Mutating a nanobody against a Mesorhizobium DUF982 protein

The target, a DUF982 domain-containing protein from an unclassified Mesorhizobium: MSGIAYPGDLALLKQVFDRVCAEAGISVSSEQAERLSMTAMALFSDGEFDEAVLYERLRLVARSLPRKDRA

The starting nanobody, numbered sequentially along its chain: QVQLQESGGGLVQPGGSLRLSCSASGSTSGIYSMGWYRQALGKQRELVANIRSSGNAVYIDSVKGRFTISRDNAKNMVYLQMNSLKPEDTAVYFCNAGPPGLRSLAGEGGYWGQGTQVTVSS

The predicted pose of the binder on its target:
């Protein structure tokens, strides 16, 4: 029993999401990743499937997320 | 551990409706996403809908406008209202509860129920 199928548009969204997280230093299982994921899902629901647009939008949101000042 | 229990499956005629429910119990503090996935005979398990604790949801195109996912965070329940059912919707429907981020859309790092059969047949 392998893998879960999902639409190609969602696969693209996940690929872009993972790239933005890696570039921004956001752990994919973190609260920051969850906050970013809500933006990603909203863009997808609005019908945005252009990779460059998704990347730019998510990158800007990732940069605006609060960083922890203390551990 | 998290235990998931689905209910609400059954046999319906095309055009009919069903409401699936899934309850999560156990150590539920790490659950950020809940979702419904389905597996038709001879096919791979596929995403149907996923909802975040915020209420933010996605659906695959084939169910948009017909299915609605909803969530009661206080009760750790997720629901799938399935309207205008078609023979193509026939499958075992599985509940999944998973971590933050988007990996839960792929069913990664989470918990699965045993599944409930939905059969749409005249």

Nothing was tested at the bench, and all structures and effects on binding are a model's predictions.

1. The first variant combined L102F, A106N and G107N in CDR3 and was predicted to be strongly deleterious. In the parent, the starting nanobody, L102 lay against target residues L13, K14, F17, S37 and M41, while A106 met the target's Y6. The variant had no reliable pose. Phenylalanine may have crowded the leucine site, but any of the mutations could have been responsible.

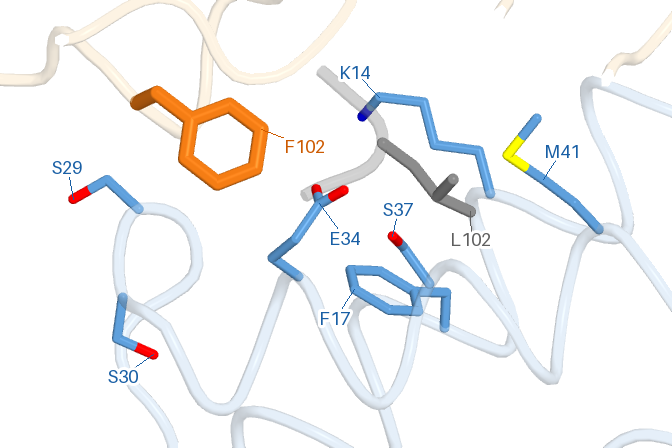
L102F overlaid on the parent's pose near target F17, S37 and M41, with the old side chain gray, the new one orange and target residues blue. Each close-up shows one of several predicted models, with close polar atoms joined by dashes; the description keeps to bonds found in a majority of the models.

2. With V58K, A106G and G107A, the modelled interaction became much weaker, and the complex could not be placed with confidence. V58, in CDR2, had rested on the target's M41 and F44. Lysine would bring a charge to that nonpolar patch, and glycine at 106 would remove the methyl group near target Y6, though these effects were not separated.

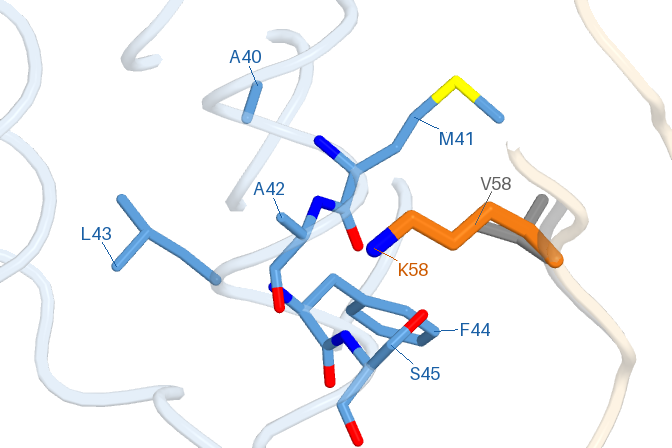
V58K superimposed on the parent's pose, beside target M41 and F44.

3. G107S alone was predicted to be highly deleterious and left no dependable pose. The glycine had only grazed the target's I4, so its contacts did not explain the loss. CDR3 may need a backbone shape here that glycine adopts most easily, which could also account for both earlier results.

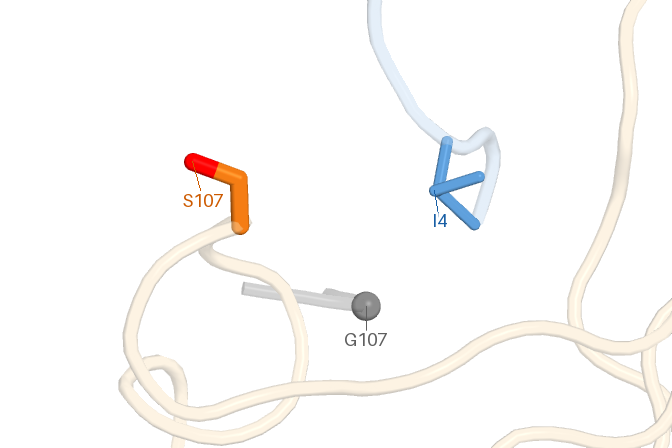
G107S placed on the parent's pose, near target I4.

4. R52L, N56I and A106F together weakened the modelled interaction. In the parent's CDR2, R52 formed a salt bridge with target E34, and N56 hydrogen-bonded to the backbone of target M38. Neither nonpolar replacement could supply those bonds. With the variant's pose uncertain, the effect of the aromatic ring at 106 remained unknown.

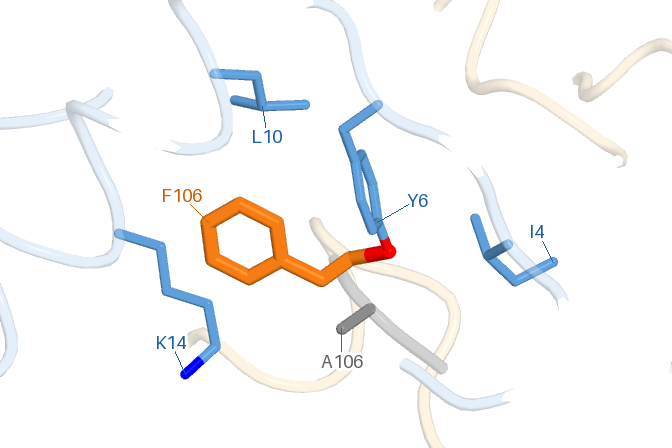
A106F with target Y6, L10 and K14.

5. A large deleterious effect was predicted for N56M, A57Y and G101Y, which gave no trustworthy complex. A57 had been peripheral, but the backbone of G101 had hydrogen-bonded to the target's E34. A loop lying that close to a helix may have no room for tyrosine, and methionine also removed the polar amide at 56.

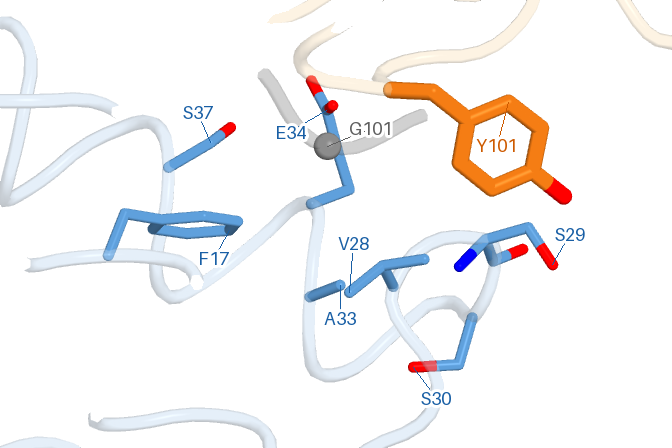
G101Y overlaid on the parent's pose, among target S30, A33, E34 and S37.

6. The combination of A57V, V58I and R103H was predicted to be beneficial and became the parent. Where R103 in CDR3 had merely brushed target K14, histidine settled against K14, F17, D18 and V28 and hydrogen-bonded to D18. Binder I58 kept the contact with target M41 and F44, V57 stayed peripheral, and framework Q44 gained a hydrogen bond to the backbone of target G3. The histidine's contacts were a plausible source of the gain, although the mutations arrived together.

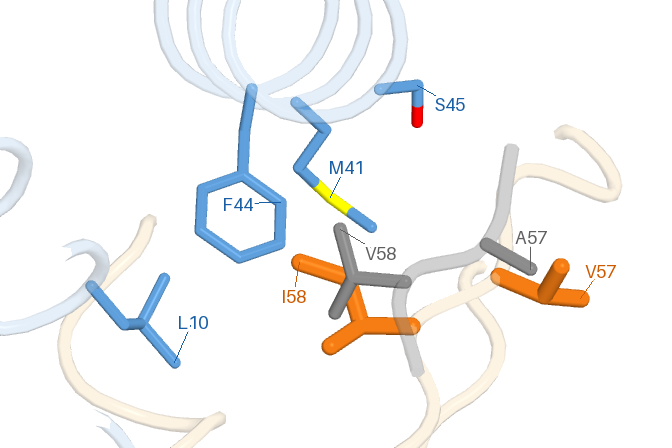
V58I and A57V beside target M41, F44 and S45.

7. The modelled interaction weakened sharply with Y32L, N56V and E108D, and no convincing pose emerged. In the new parent, Y32 in CDR1 lay against target E31 and E34 and hydrogen-bonded to E31, N56 touched target M41, and E108 in CDR3 formed a salt bridge with target K14. Leucine lacked the tyrosine's hydroxyl, and aspartate shortened the acid's reach.

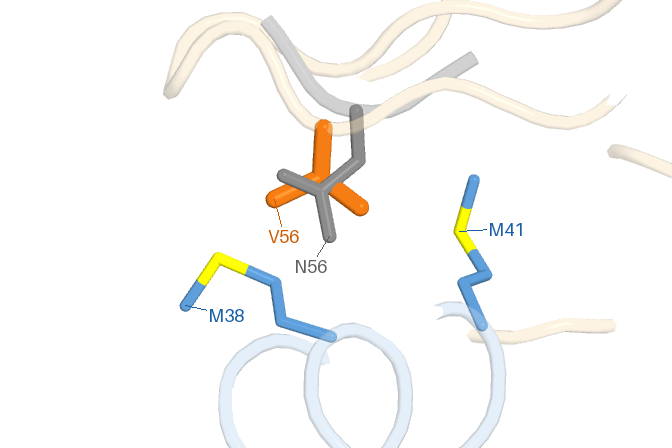
N56V next to target M38 and M41.

8. R52T, I58L and L102K were jointly predicted to be very deleterious. Threonine could not replace the salt bridge to target E34, and lysine put a charge where leucine had met target L13 and F17. Both were plausible causes, but without a reliable pose neither could be distinguished from the subtler change at 58.

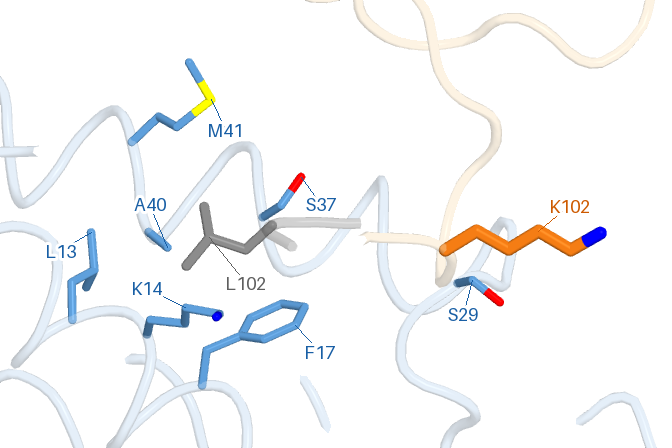
L102K superimposed on the parent's pose, near target L13, K14 and F17.

9. P100R, in CDR3, made the modelled interaction weaker. Proline had fitted against target S29, S30 and E34, at the start of a helix. Arginine still touched E34 and gained a salt bridge to target E31, but left the serines. Binder Q44 also lost its contacts with target G3 and A5, and H103 lost target F17. The new charge pair apparently did not repay the lost fit.

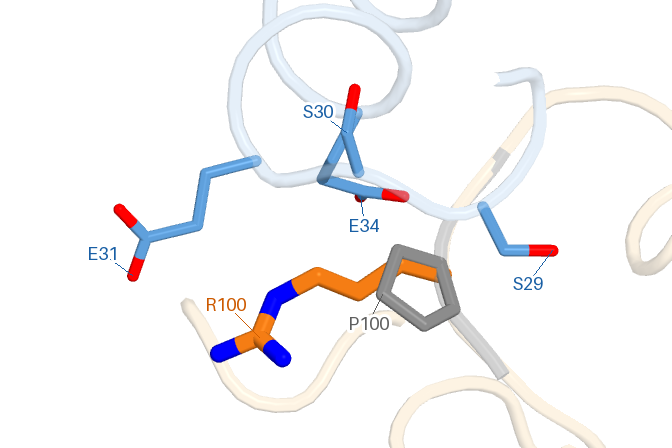
P100R with target S29, S30, E31 and E34.

10. At the same position, P100S was predicted to be strongly deleterious, with no dependable placement on the target. Since both a large and a small replacement fared worse, proline probably contributed something specific, such as a ring that both packed closely and stiffened the loop.

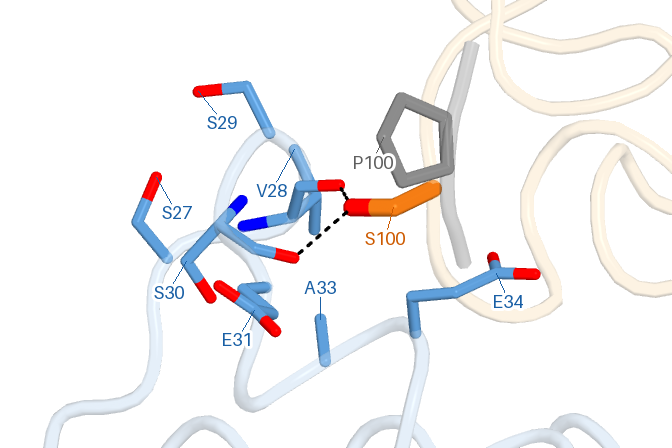
P100S near target S29, S30 and E34.

11. After I58N, the modelled interaction was far weaker and the pose uncertain. Asparagine is close to isoleucine in size, but it offered a polar amide to the target's M41 and F44. This suggested that the patch needed a hydrophobic partner, consistent with the earlier loss in the variant carrying V58K.

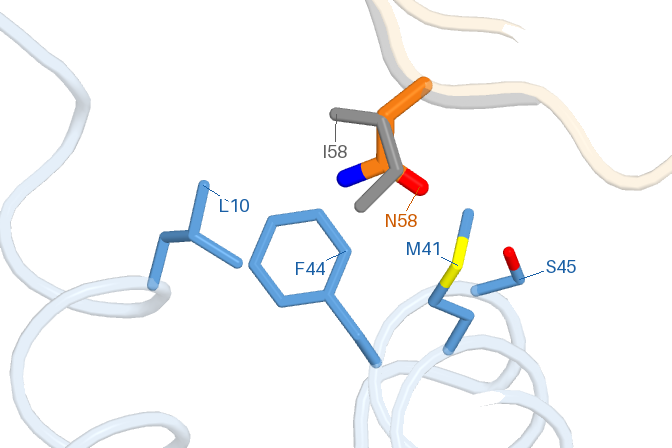
I58N placed on the parent's pose, facing target M41 and F44.

12. E108D, now on its own, was predicted to be highly deleterious. The salt bridge to target K14 disappeared, and the aspartate only skimmed target S2. Binder H103 also lost its packing against target F17 and D18. New contacts from binder I58 to target L10 and from the A106 backbone to target S2 did not compensate. Keeping the charge was evidently insufficient without glutamate's length, and this mutation alone could have explained variant 7.

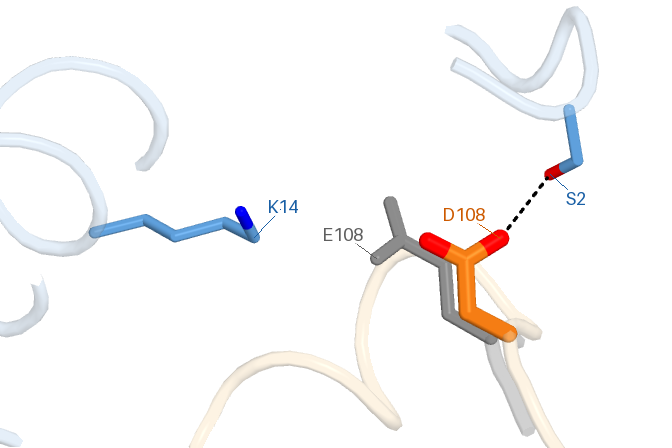
E108D with target S2 and K14.

13. Combining R52K, I58M and L102K greatly weakened the modelled interaction and produced no credible pose. Positive charge survived at 52 and hydrophobicity at 58, although both side chains changed shape. As in variant 8, lysine at 102 faced nonpolar target residues and the like charge of target K14, making it a likely but unproven cause.

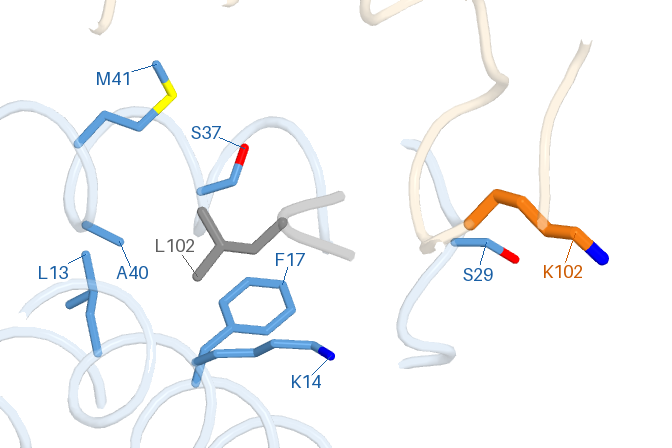
L102K overlaid on the parent's pose, among target L13, K14, F17 and M41.

14. H103G was predicted to be deleterious. Removing the ring erased the packing against target F17, D18 and V28 and the hydrogen bond to D18, leaving only a faint contact with target K14. This supported the idea that histidine had contributed to the gain in variant 6.

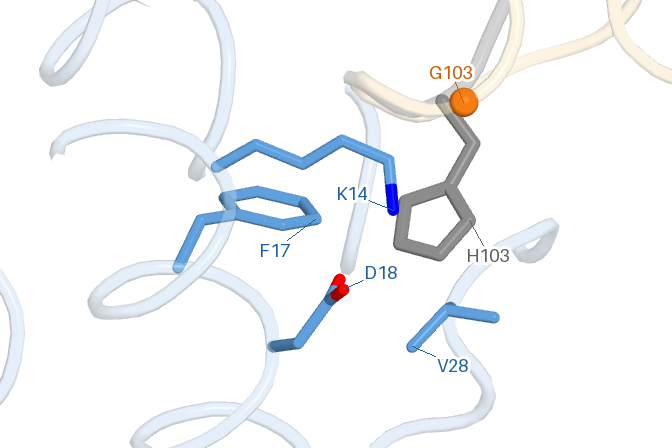
H103G beside target K14, F17, D18 and V28.

15. The single mutation R52N left the modelled interaction much weaker. Asparagine still touched target M41 but could not form the salt bridge to E34. Binder S53 picked up a hydrogen bond to that glutamate and I58 reached target L10, yet H103 lost packing on target K14 and D18, and L105 lost L10. Arginine's charge pair therefore seemed to help hold the wider interface in place.

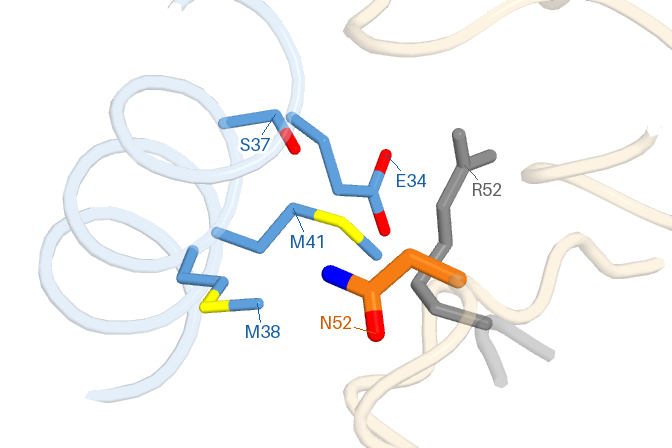
R52N with target E34, M38 and M41.

16. For V57N, G101W and L102N, the predicted effect was severely deleterious, and no pose could be trusted. V57 had made little contact, so the CDR3 mutations were the likelier causes. Tryptophan added bulk where the backbone approached target E34, and asparagine removed the hydrophobic partner of target L13 and F17.

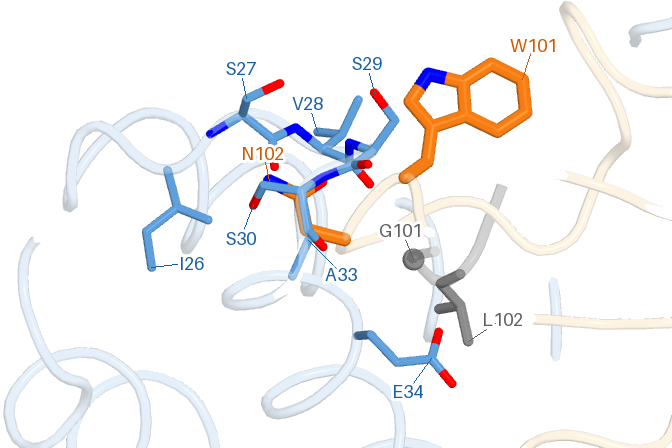
L102N and G101W superimposed on the parent's pose, near target S30, A33 and E34.

17. G101M, H103L and A106L together made the modelled interaction far weaker, with no reliable complex. Leucine could not reproduce the hydrogen bond from H103 to target D18. Position 101 had again been given a large side chain, which fitted the idea of limited room there, although it was never mutated alone.

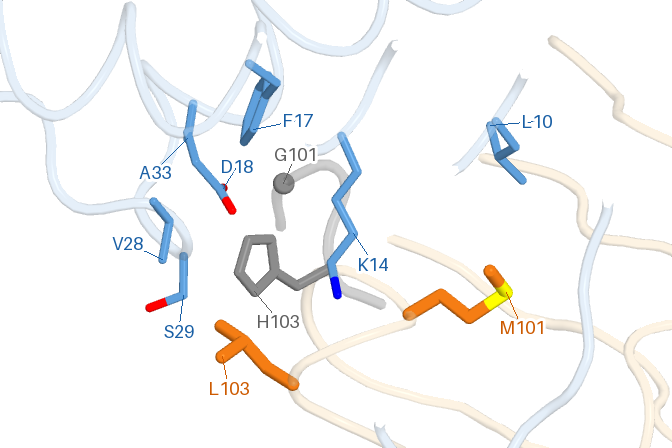
G101M and H103L placed on the parent's pose, near target F17, D18 and V28.

18. A106Y was predicted to be strongly beneficial and became the parent. Alanine had packed only against target Y6, whereas tyrosine also reached L10 and K14 and hydrogen-bonded to the backbone of both. Binder N56 regained its bond to the backbone of target M38. The ring and added bonds apparently outweighed the contacts lost between binder Q44, I60 and L102 and target A5, P7 and K14, respectively. Earlier substitutions at 106, including phenylalanine, had all come with other mutations, which may have hidden the position's potential.

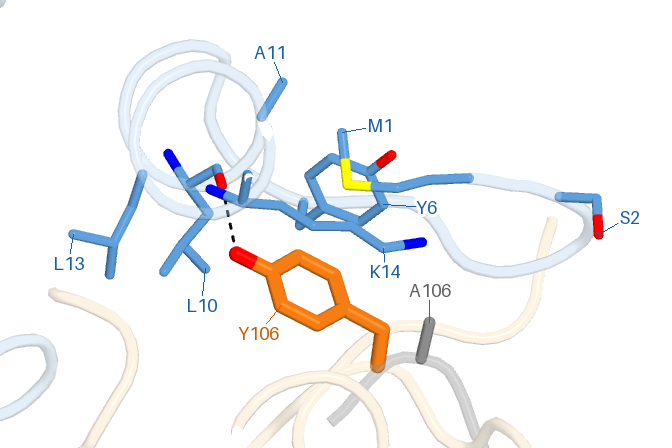
A106Y with target Y6, L10 and K14.

19. With L102H, the modelled interaction weakened greatly and the pose became unreliable. Leucine had sat against target L13, F17 and S37, where histidine's flat, polar ring probably fitted poorly. Every variant that replaced this leucine fared much worse, including the one with phenylalanine, suggesting that shape mattered as well as hydrophobicity.

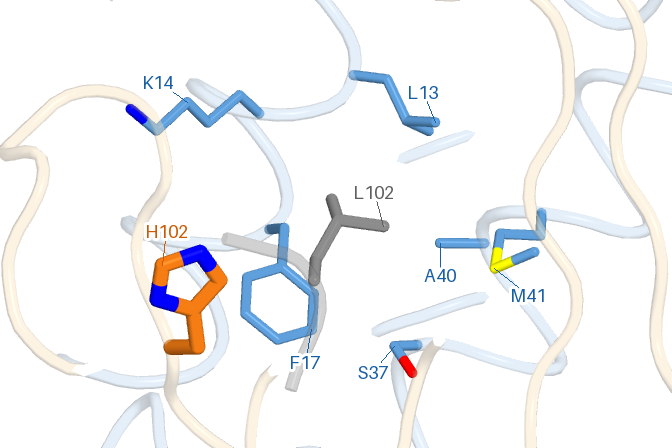
L102H overlaid on the parent's pose, near target L13, F17 and S37.

Variant 18 was the best overall, carrying A57V, V58I, R103H and A106Y. Its interface was modelled with confidence, and its predicted interaction was much stronger than that of the starting nanobody.

The final sequence: QVQLQESGGGLVQPGGSLRLSCSASGSTSGIYSMGWYRQALGKQRELVANIRSSGNVIYIDSVKGRFTISRDNAKNMVYLQMNSLKPEDTAVYFCNAGPPGLHSLYGEGGYWGQGTQVTVSS

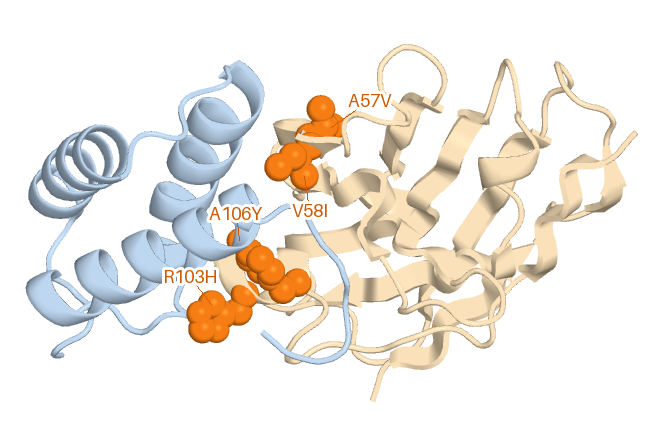
The final complex, with the target pale blue, the binder pale orange and side chains that differ from the start as orange spheres.

Against this target, the predictions favored an interface led by CDR3: leucine at 102 against target L13 and F17, histidine at 103 bonding to target D18, and tyrosine at 106 spanning target Y6, L10 and K14. In CDR2, they favored a branched hydrophobic residue at 58 for target M41 and F44. Long charged side chains supplied the salt bridges, from binder R52 to target E34 and from binder E108 to target K14. Binder Y32 and N56 added hydrogen bonds, and framework Y37, R45, E46 and W112 held target I4 and A5, although these were not tested individually.

The predictions also favored keeping proline at 100, glycine at 107 and, less certainly, glycine at 101. They argued against polar residues at 58 or 102, shorter side chains in the salt bridges, and giving up the histidine ring at 103.